A phenylalanine sits in a loop of the X8 domain-containing protein from Pentapetalae, offering its aromatic ring to a binder right beside a strand of aliphatic residues. That surface is the target for a 63-residue minibinder. Every structure and binding outcome here is a prediction, with no measured affinity behind it.

Target sequence: MMTKSIGSMLIFLFLYLNAGGHLKFANGTATWCVAKFSASEIELNANIEYACKMLGDCKIIEAGGSCFYPNTPLNHASVVMNQYYAKNGRNDWDCYFSGSALIVITDPSYGNCKYA

Starting binder: MKEEKRKKLLKVVEKFIKKYPDKKEEIEELVKEEEPGYVEADDGSAIQLMDDEDGELKALIVR

Here is the predicted structure of the unmutated complex.
Amino acid sequence: MMTKSIGSMLIFLFLYLNAGGHLKFANGTATWCVAKFSASEIELNANIEYACKMLGDCKIIEAGGSCFYPNTPLNHASVVMNQYYAKNGRNDWDCYFSGSALIVITDPSYGNCKYA
Amino acid sequence: MKEEKRKKLLKVVEKFIKKYPDKKEEIEELVKEEEPGYVEADDGSAIQLMDDEDGELKALIVR
């Protein structure tokens, strides 16, 4: 009987982890991946290209997307670098981007632009 | 909306400055000039200021 209860709890927790809700259960500090303000435009554009390729689309930072404005490489890179980071499990290496990124503990969301 | 964003920015900045008062002038200058920037404390803790929409700043505590 305890095995059934433990099994159900583990299955529900597992679904939470895979659905991206685990951070709330862990009571840990939420983290995001953003570009360094000092990253070059060449680096930022390379990071956008890579992240968008790995994600399969980048409509959120395209015209009409909720994260298009401000229309800068720094903003666009930060949004999609974080989307990549979040998708891959928020491991430290998912926020490396050749040293052009920072892990932050403050929610970088603004206006209608919600960071993953 | 601007007032809300300003209050949020200053809350984060004040929290960092309270812990690292020797960085107060540097951070306050960035805020006054509305300029992006990165300020690192002696223990490696840091704060990044960057633009969001409409030329407003946001402050992010670096892990």

The binder's third strand pairs with the target backbone at I103 and I105. Its P36, Y38 and Q48 gather around the phenylalanine, target F37, while its second strand runs past target L74 to Y110.

## Candidate 1: Q48R

Binder Q48, on the second strand, hydrogen-bonds to the backbone of target A35 and F37 and lies against K36, F37 and L102. The predicted effect of Q48R on binding is strongly detrimental. No reliable bound arrangement emerges. Glutamine's amide can both donate and accept hydrogen bonds, an arrangement that the longer, donor-only arginine probably cannot reproduce.

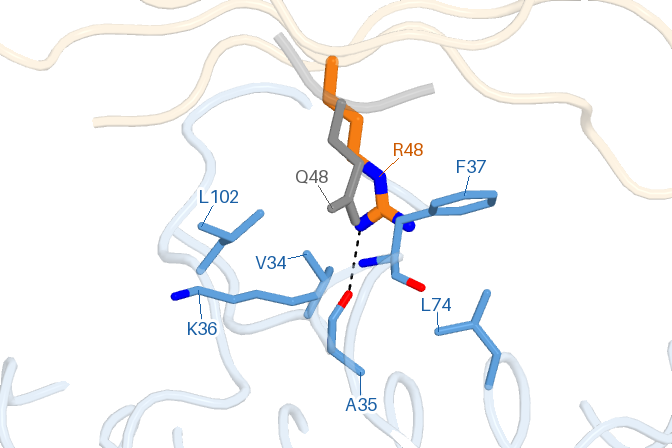
Q48R near target A35, K36, F37 and L102, with the old side chain gray, the new one orange and target residues blue. In every panel, a dashed line is a polar contact in that particular model; a bond that most other predictions lack is treated as absent in the text.

## Candidate 2: Y38V and L60F

Binder Y38, on the first strand, touches target F37 and L102, while L60, on the third, nestles among target V34, V104, T106 and P108. When Y38V and L60F enter the best design so far, predicted binding is greatly weakened. The binder has no dependable placement. Lost ring packing at 38 or crowding at 60 could be responsible.

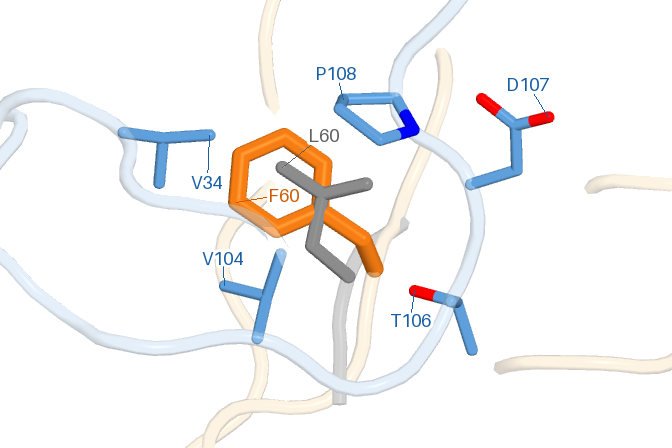
L60F among target V34, V104, T106 and P108.

## Candidate 3: L60I

Here binder L60 alone changes, to isoleucine, in that same pocket. The computed verdict is severe destabilization of binding, and the complex is no longer well defined. Isoleucine matches leucine in size but branches nearer the backbone, so the pocket seems to discriminate by shape.

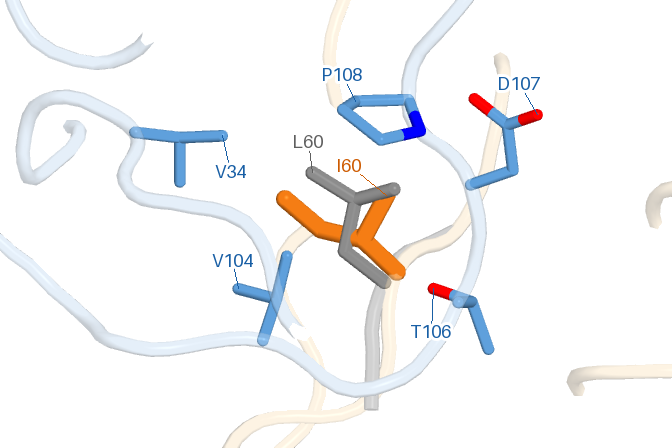
L60I among target V34, V104, T106 and P108.

## Candidate 4: I61H

Binder I61, on the third strand, uses its backbone to hydrogen-bond with target I105 and T106, and rests its side chain on I105. The I61H form is predicted to grip the target less tightly. Histidine keeps all these contacts, so they do not explain the loss; perhaps a polar ring is a poorer partner for the aliphatic I105.

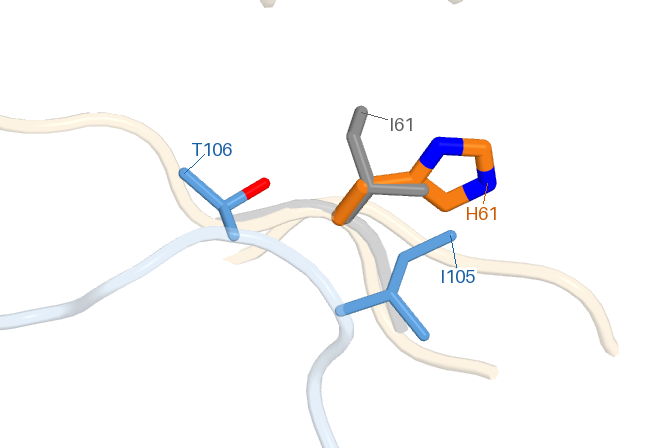
I61H beside target I105 and T106.

## Candidate 5: K58N and A59R

On the third strand, binder K58 leans on target P108 and hydrogen-bonds to its backbone, while A59 grazes target T106. The modelled effect of K58N with A59R is very unfavorable. No trustworthy complex results. Asparagine may lack the reach, or arginine may lack room, but the two cannot be separated.

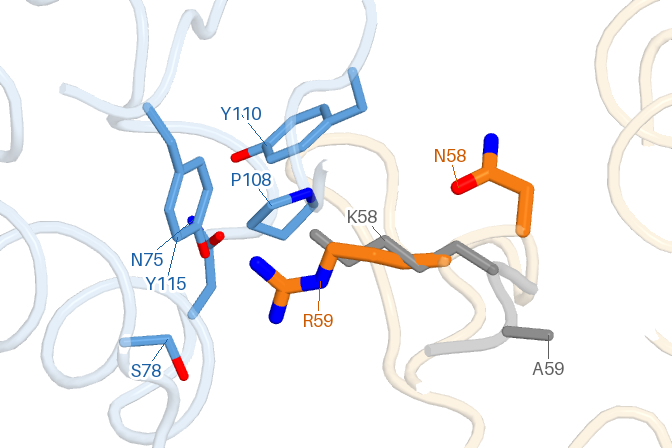
K58N and A59R laid onto the earlier design's pose, near target N75, S78, P108, Y110 and Y115.

## Candidate 6: Y38F

This mutation removes the hydroxyl from binder Y38, the neighbor of target F37 and L102. With Y38F introduced, predicted binding is essentially unchanged. Phenylalanine keeps the L102 contact but not the one with F37, suggesting that the hydroxyl contributes little. Tyrosine stays.

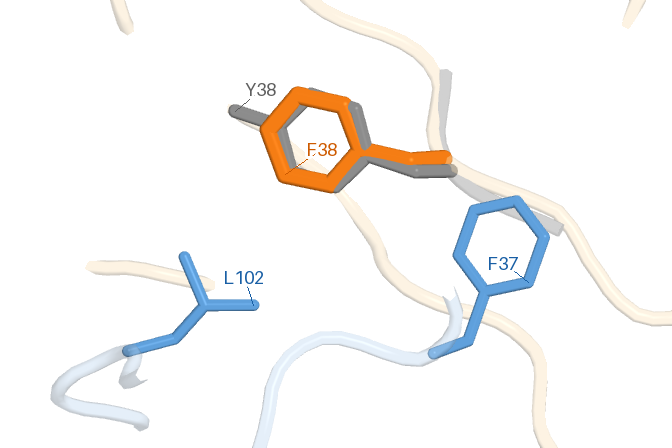
Y38F beside target F37 and L102.

## Candidate 7: P36I

Binder P36, a loop residue lying against target F37, becomes isoleucine. The change is computed to stabilize binding, and P36I is carried forward in the best design so far. The partner is still F37. A larger aliphatic side chain may cover the ring better, or removing proline may let the loop settle.

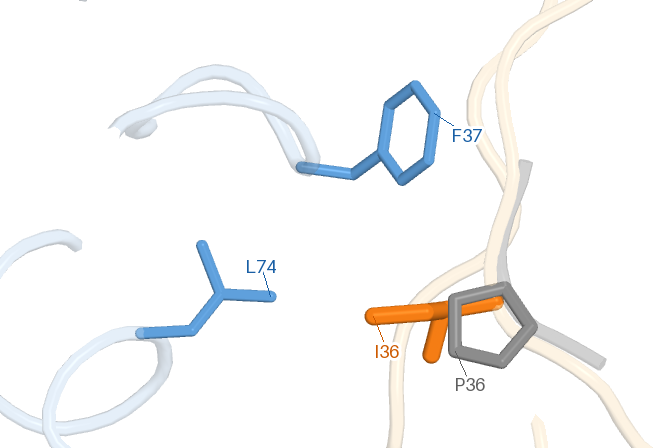
P36I near target F37 and L74.

## Candidate 8: K58L and L60F

Binder K58 hydrogen-bonds to the backbone of target P108, and L60 fills the adjoining pocket. The form carrying K58L and L60F is expected to hold the target less tightly. L58 gives up the hydrogen bond and meets target Y110; F60 keeps V34, V104 and P108 but loses T106. New contacts from binder E53 to target Y69 and binder I61 to target T106 apparently do not compensate.

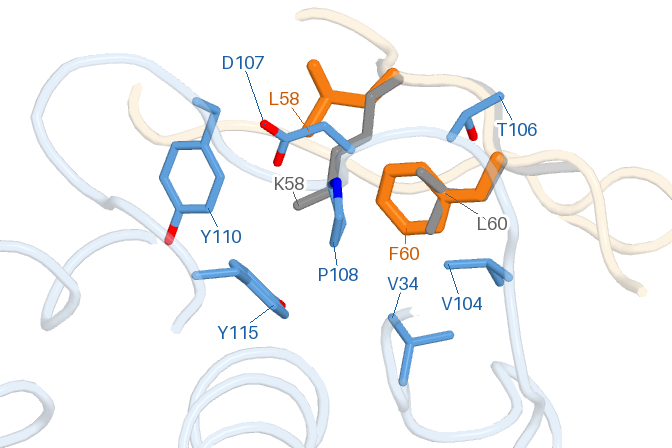
K58L and L60F with target V34, V104, T106, P108 and Y110.

## Candidate 9: D51P

Binder D51, on the second strand, only brushes target P70. The predicted effect of D51P on binding is detrimental. Proline gains a contact with target L74, but its constrained backbone and missing amide hydrogen may disturb the strand.

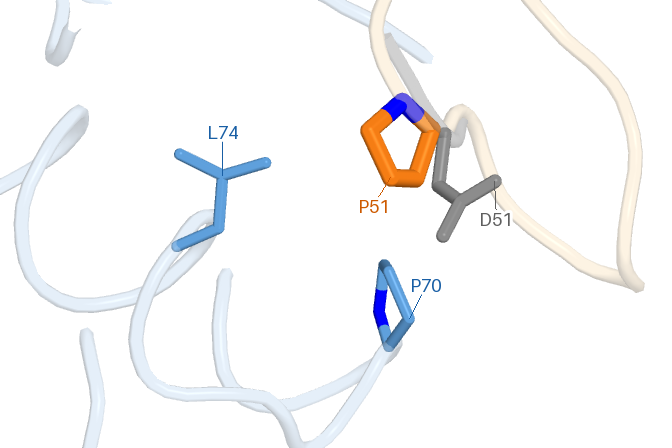
D51P near target P70 and L74.

## Candidate 10: D52V and L60K

Binder D52, on the second strand, lies against target Y110, and L60 sits in its largely nonpolar pocket. When D52V and L60K are introduced, modelled binding weakens sharply. The binder finds no convincing position. Burying lysine's charge is a plausible cause, though neither mutation is tested alone.

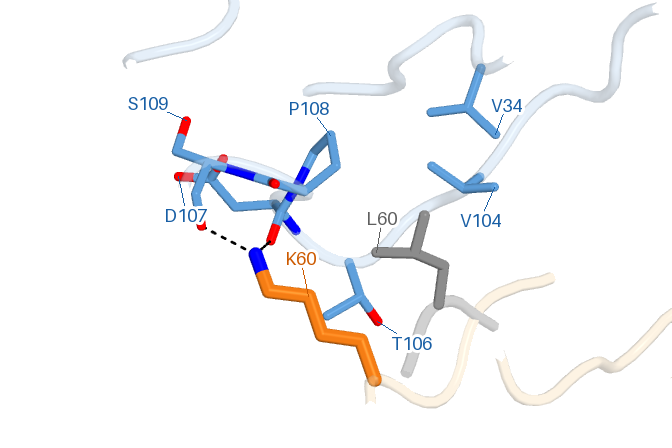
L60K among target V34, V104, T106 and P108.

## Candidate 11: R63F

The binder's terminal R63 forms a salt bridge with target D92, pairs with the backbone of I103, and lies across I103 and I105. For R63F, the computed verdict is less stable binding. Phenylalanine preserves the pairing and packing and adds target F25, but the lost salt bridge probably matters more.

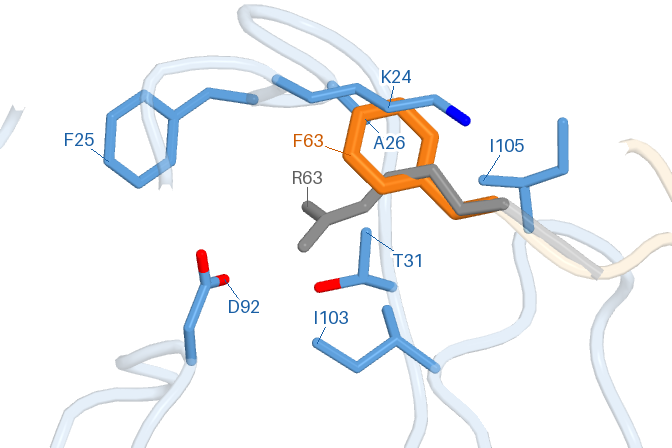
R63F with target F25, D92, I103 and I105.

## Candidate 12: K58E and L60M

Binder K58 and L60 both meet target P108, by a hydrogen bond and by packing, respectively. With K58E and L60M, the predicted grip is much looser. E58 touches P108 without the hydrogen bond and M60 loses target T106, although binder E53 and I61 gain packing against target Y69 and T106. Glutamate cannot donate to a backbone carbonyl, and methionine may fit the pocket less snugly; either could contribute.

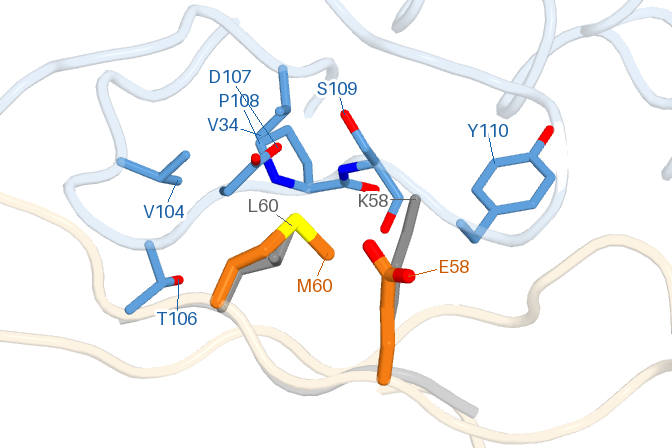
K58E and L60M with target V34, V104, T106 and P108.

## Candidate 13: L9F and D42S

Binder L9, in the first helix, and D42, in a loop, make no lasting contact with the target. The computed effect of L9F with D42S is neutral, and neither is kept. The new residues also stay clear of the interface, which likely explains the indifference.

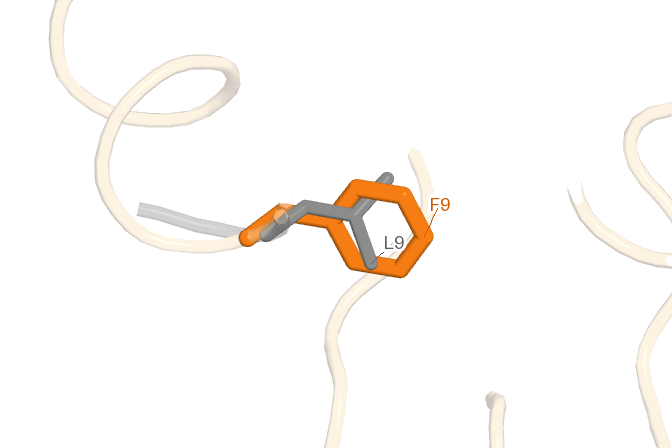
L9F, with no target residue near enough to draw.

## Candidate 14: D51M

Binder D51 lies at the fringe of the interface, just reaching target P70. When D51M is introduced, predicted binding is weakened. Methionine likewise only skims P70, and binder E53 gains target Y69, so the contacts offer no explanation. Since proline also fares worse, aspartate's charge or polarity may be useful here.

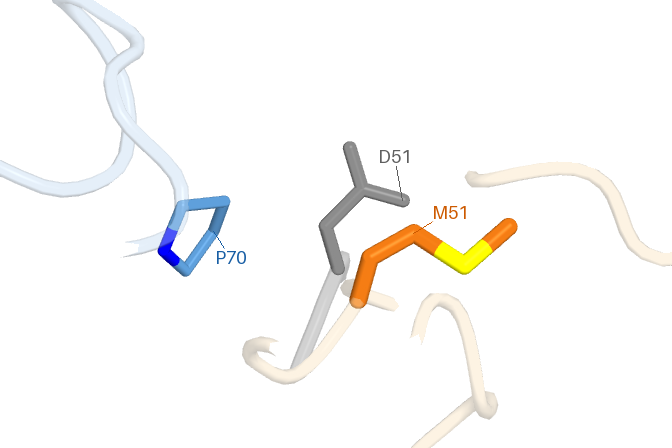
D51M beside target P70.

## Candidate 15: G37Y and M50F

Binder G37, on the first strand, scarcely meets target F37, and M50, on the second, rests on target L74. Together, G37Y and M50F are predicted to be highly destabilizing for binding. No clear binding mode remains, possibly because one or both rings are too bulky for the space.

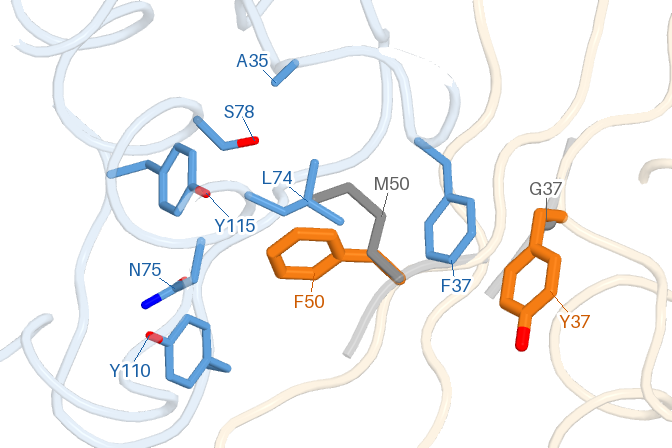
G37Y and M50F near target A35, F37, L74, N75 and S78.

## Candidate 16: G37A and I61L

Binder G37 grazes target F37, while I61 engages target I105 and T106. The form with G37A and I61L grips less tightly in the prediction. Both new residues keep the old contacts, which leaves the loss unexplained and either mutation a suspect.

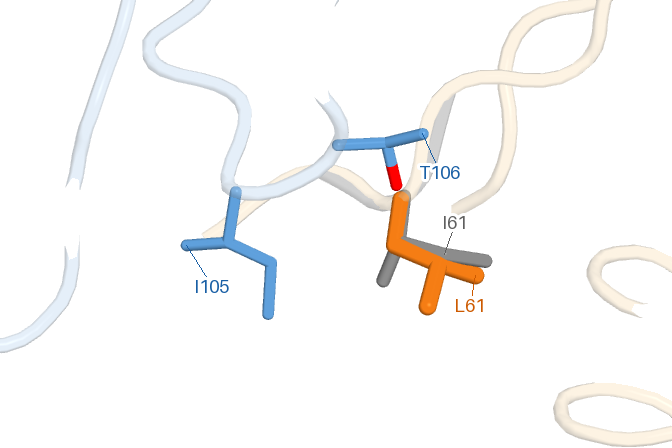
I61L beside target I105 and T106.

## Candidate 17: I36F and R63L

Binder I36 covers target F37, and R63 pairs its charge with target D92. The expected effect of I36F with R63L on binding is unfavorable. F36 adds target L74, while L63 holds I103 and I105 without the salt bridge. Binder D51 also gains packing with target P70 and a hydrogen bond to T72, and binder E53 bonds to the backbone of target G111. As with R63F, the missing charge may outweigh such gains, though I36F could share the blame.

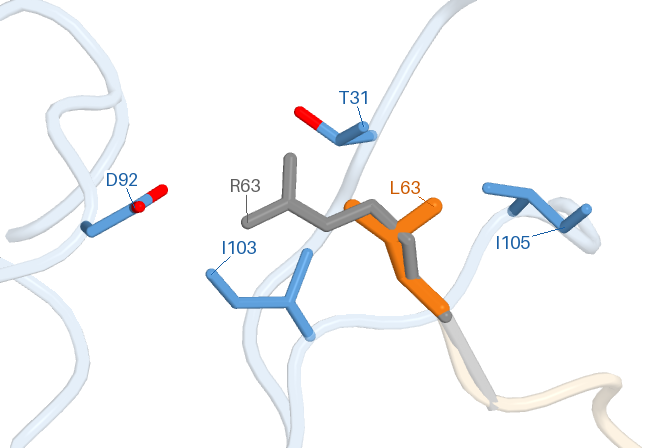
R63L with target T31, D92, I103 and I105.

## Candidate 18: D52I and E53D

Binder D52 and E53, on the second strand, both lie against target Y110. When D52I and E53D are introduced, predicted binding improves, and both join P36I in the best design so far. Each still contacts Y110. Isoleucine plausibly suits an aromatic ring better than a carboxylate does, but the shorter acid at 53 may also help.

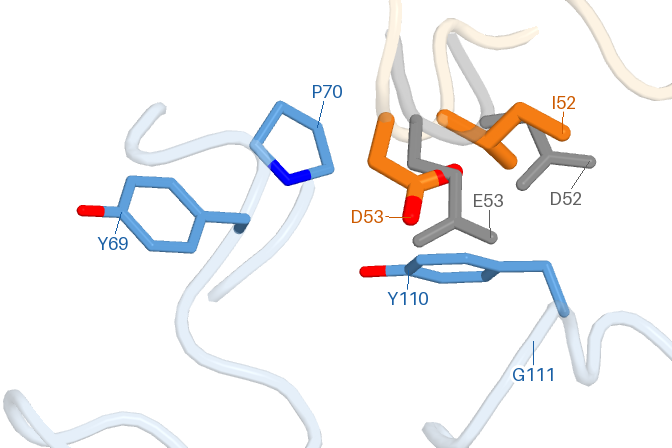
D52I and E53D near target Y69, P70, Y110 and G111.

## Candidate 19: I61L

Binder I61, the partner of target I105 and T106, now becomes leucine on its own. The computed verdict is neutral, and isoleucine stays. Leucine preserves the packing and backbone hydrogen bonds. This points to G37A as the liability in candidate 16, although the background has since changed.

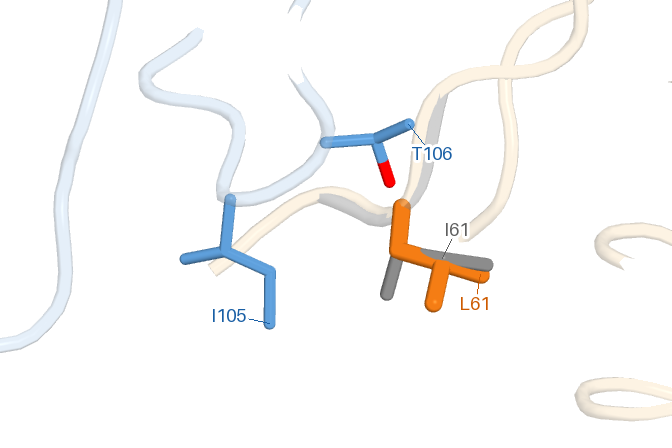
I61L next to target I105 and T106.

## What the target asks of a binder

The best design overall is candidate 18, carrying P36I, D52I and E53D. It is predicted to bind far better than the starting design, with a confidently modelled interface.

Final binder: MKEEKRKKLLKVVEKFIKKYPDKKEEIEELVKEEEIGYVEADDGSAIQLMDIDDGELKALIVR

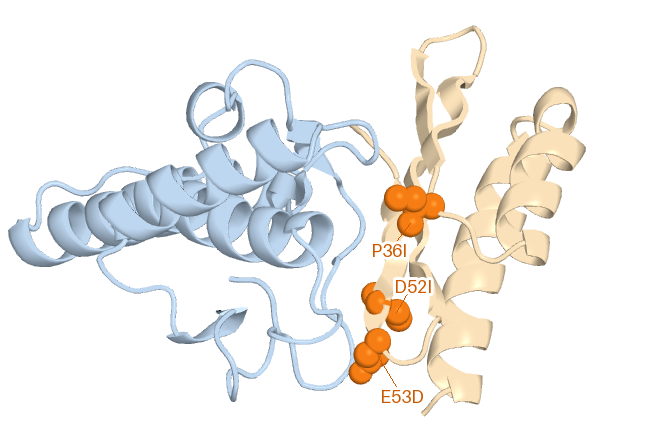
The final complex, with the target pale blue, the binder pale orange, and the P36I, D52I and E53D side chains as orange spheres.

The predictions favor a binder that pairs its backbone, at positions 61 and 63, with target I105 and I103, and supports that pairing with well-matched side chains. These are leucine at 60 for the pocket of target V34, V104, T106 and P108, glutamine at 48 for the backbone of target A35 and F37, and arginine at 63 for target D92. Lysine at 58 appears to suit the target's P108 backbone, though it is never changed alone.

Around this core, they favor nonpolar cover for the target's aromatic rings: isoleucine at binder 36 against F37, and isoleucine at 52, together with aspartate at 53, against Y110. Binder position 38 accepts tyrosine or phenylalanine, and 61 accepts isoleucine or leucine. Binder M50 and V62 complete the packing against target V34, L74 and L102.

The predictions argue against reshaping binder L60, putting arginine at 48 or histidine at 61, and trading the charges at 51 or 63 for nonpolar groups. More tentatively, they favor leaving glycine at binder 37. Extra contacts alone are a poor guide, since several candidates gain them and are still predicted to bind more weakly.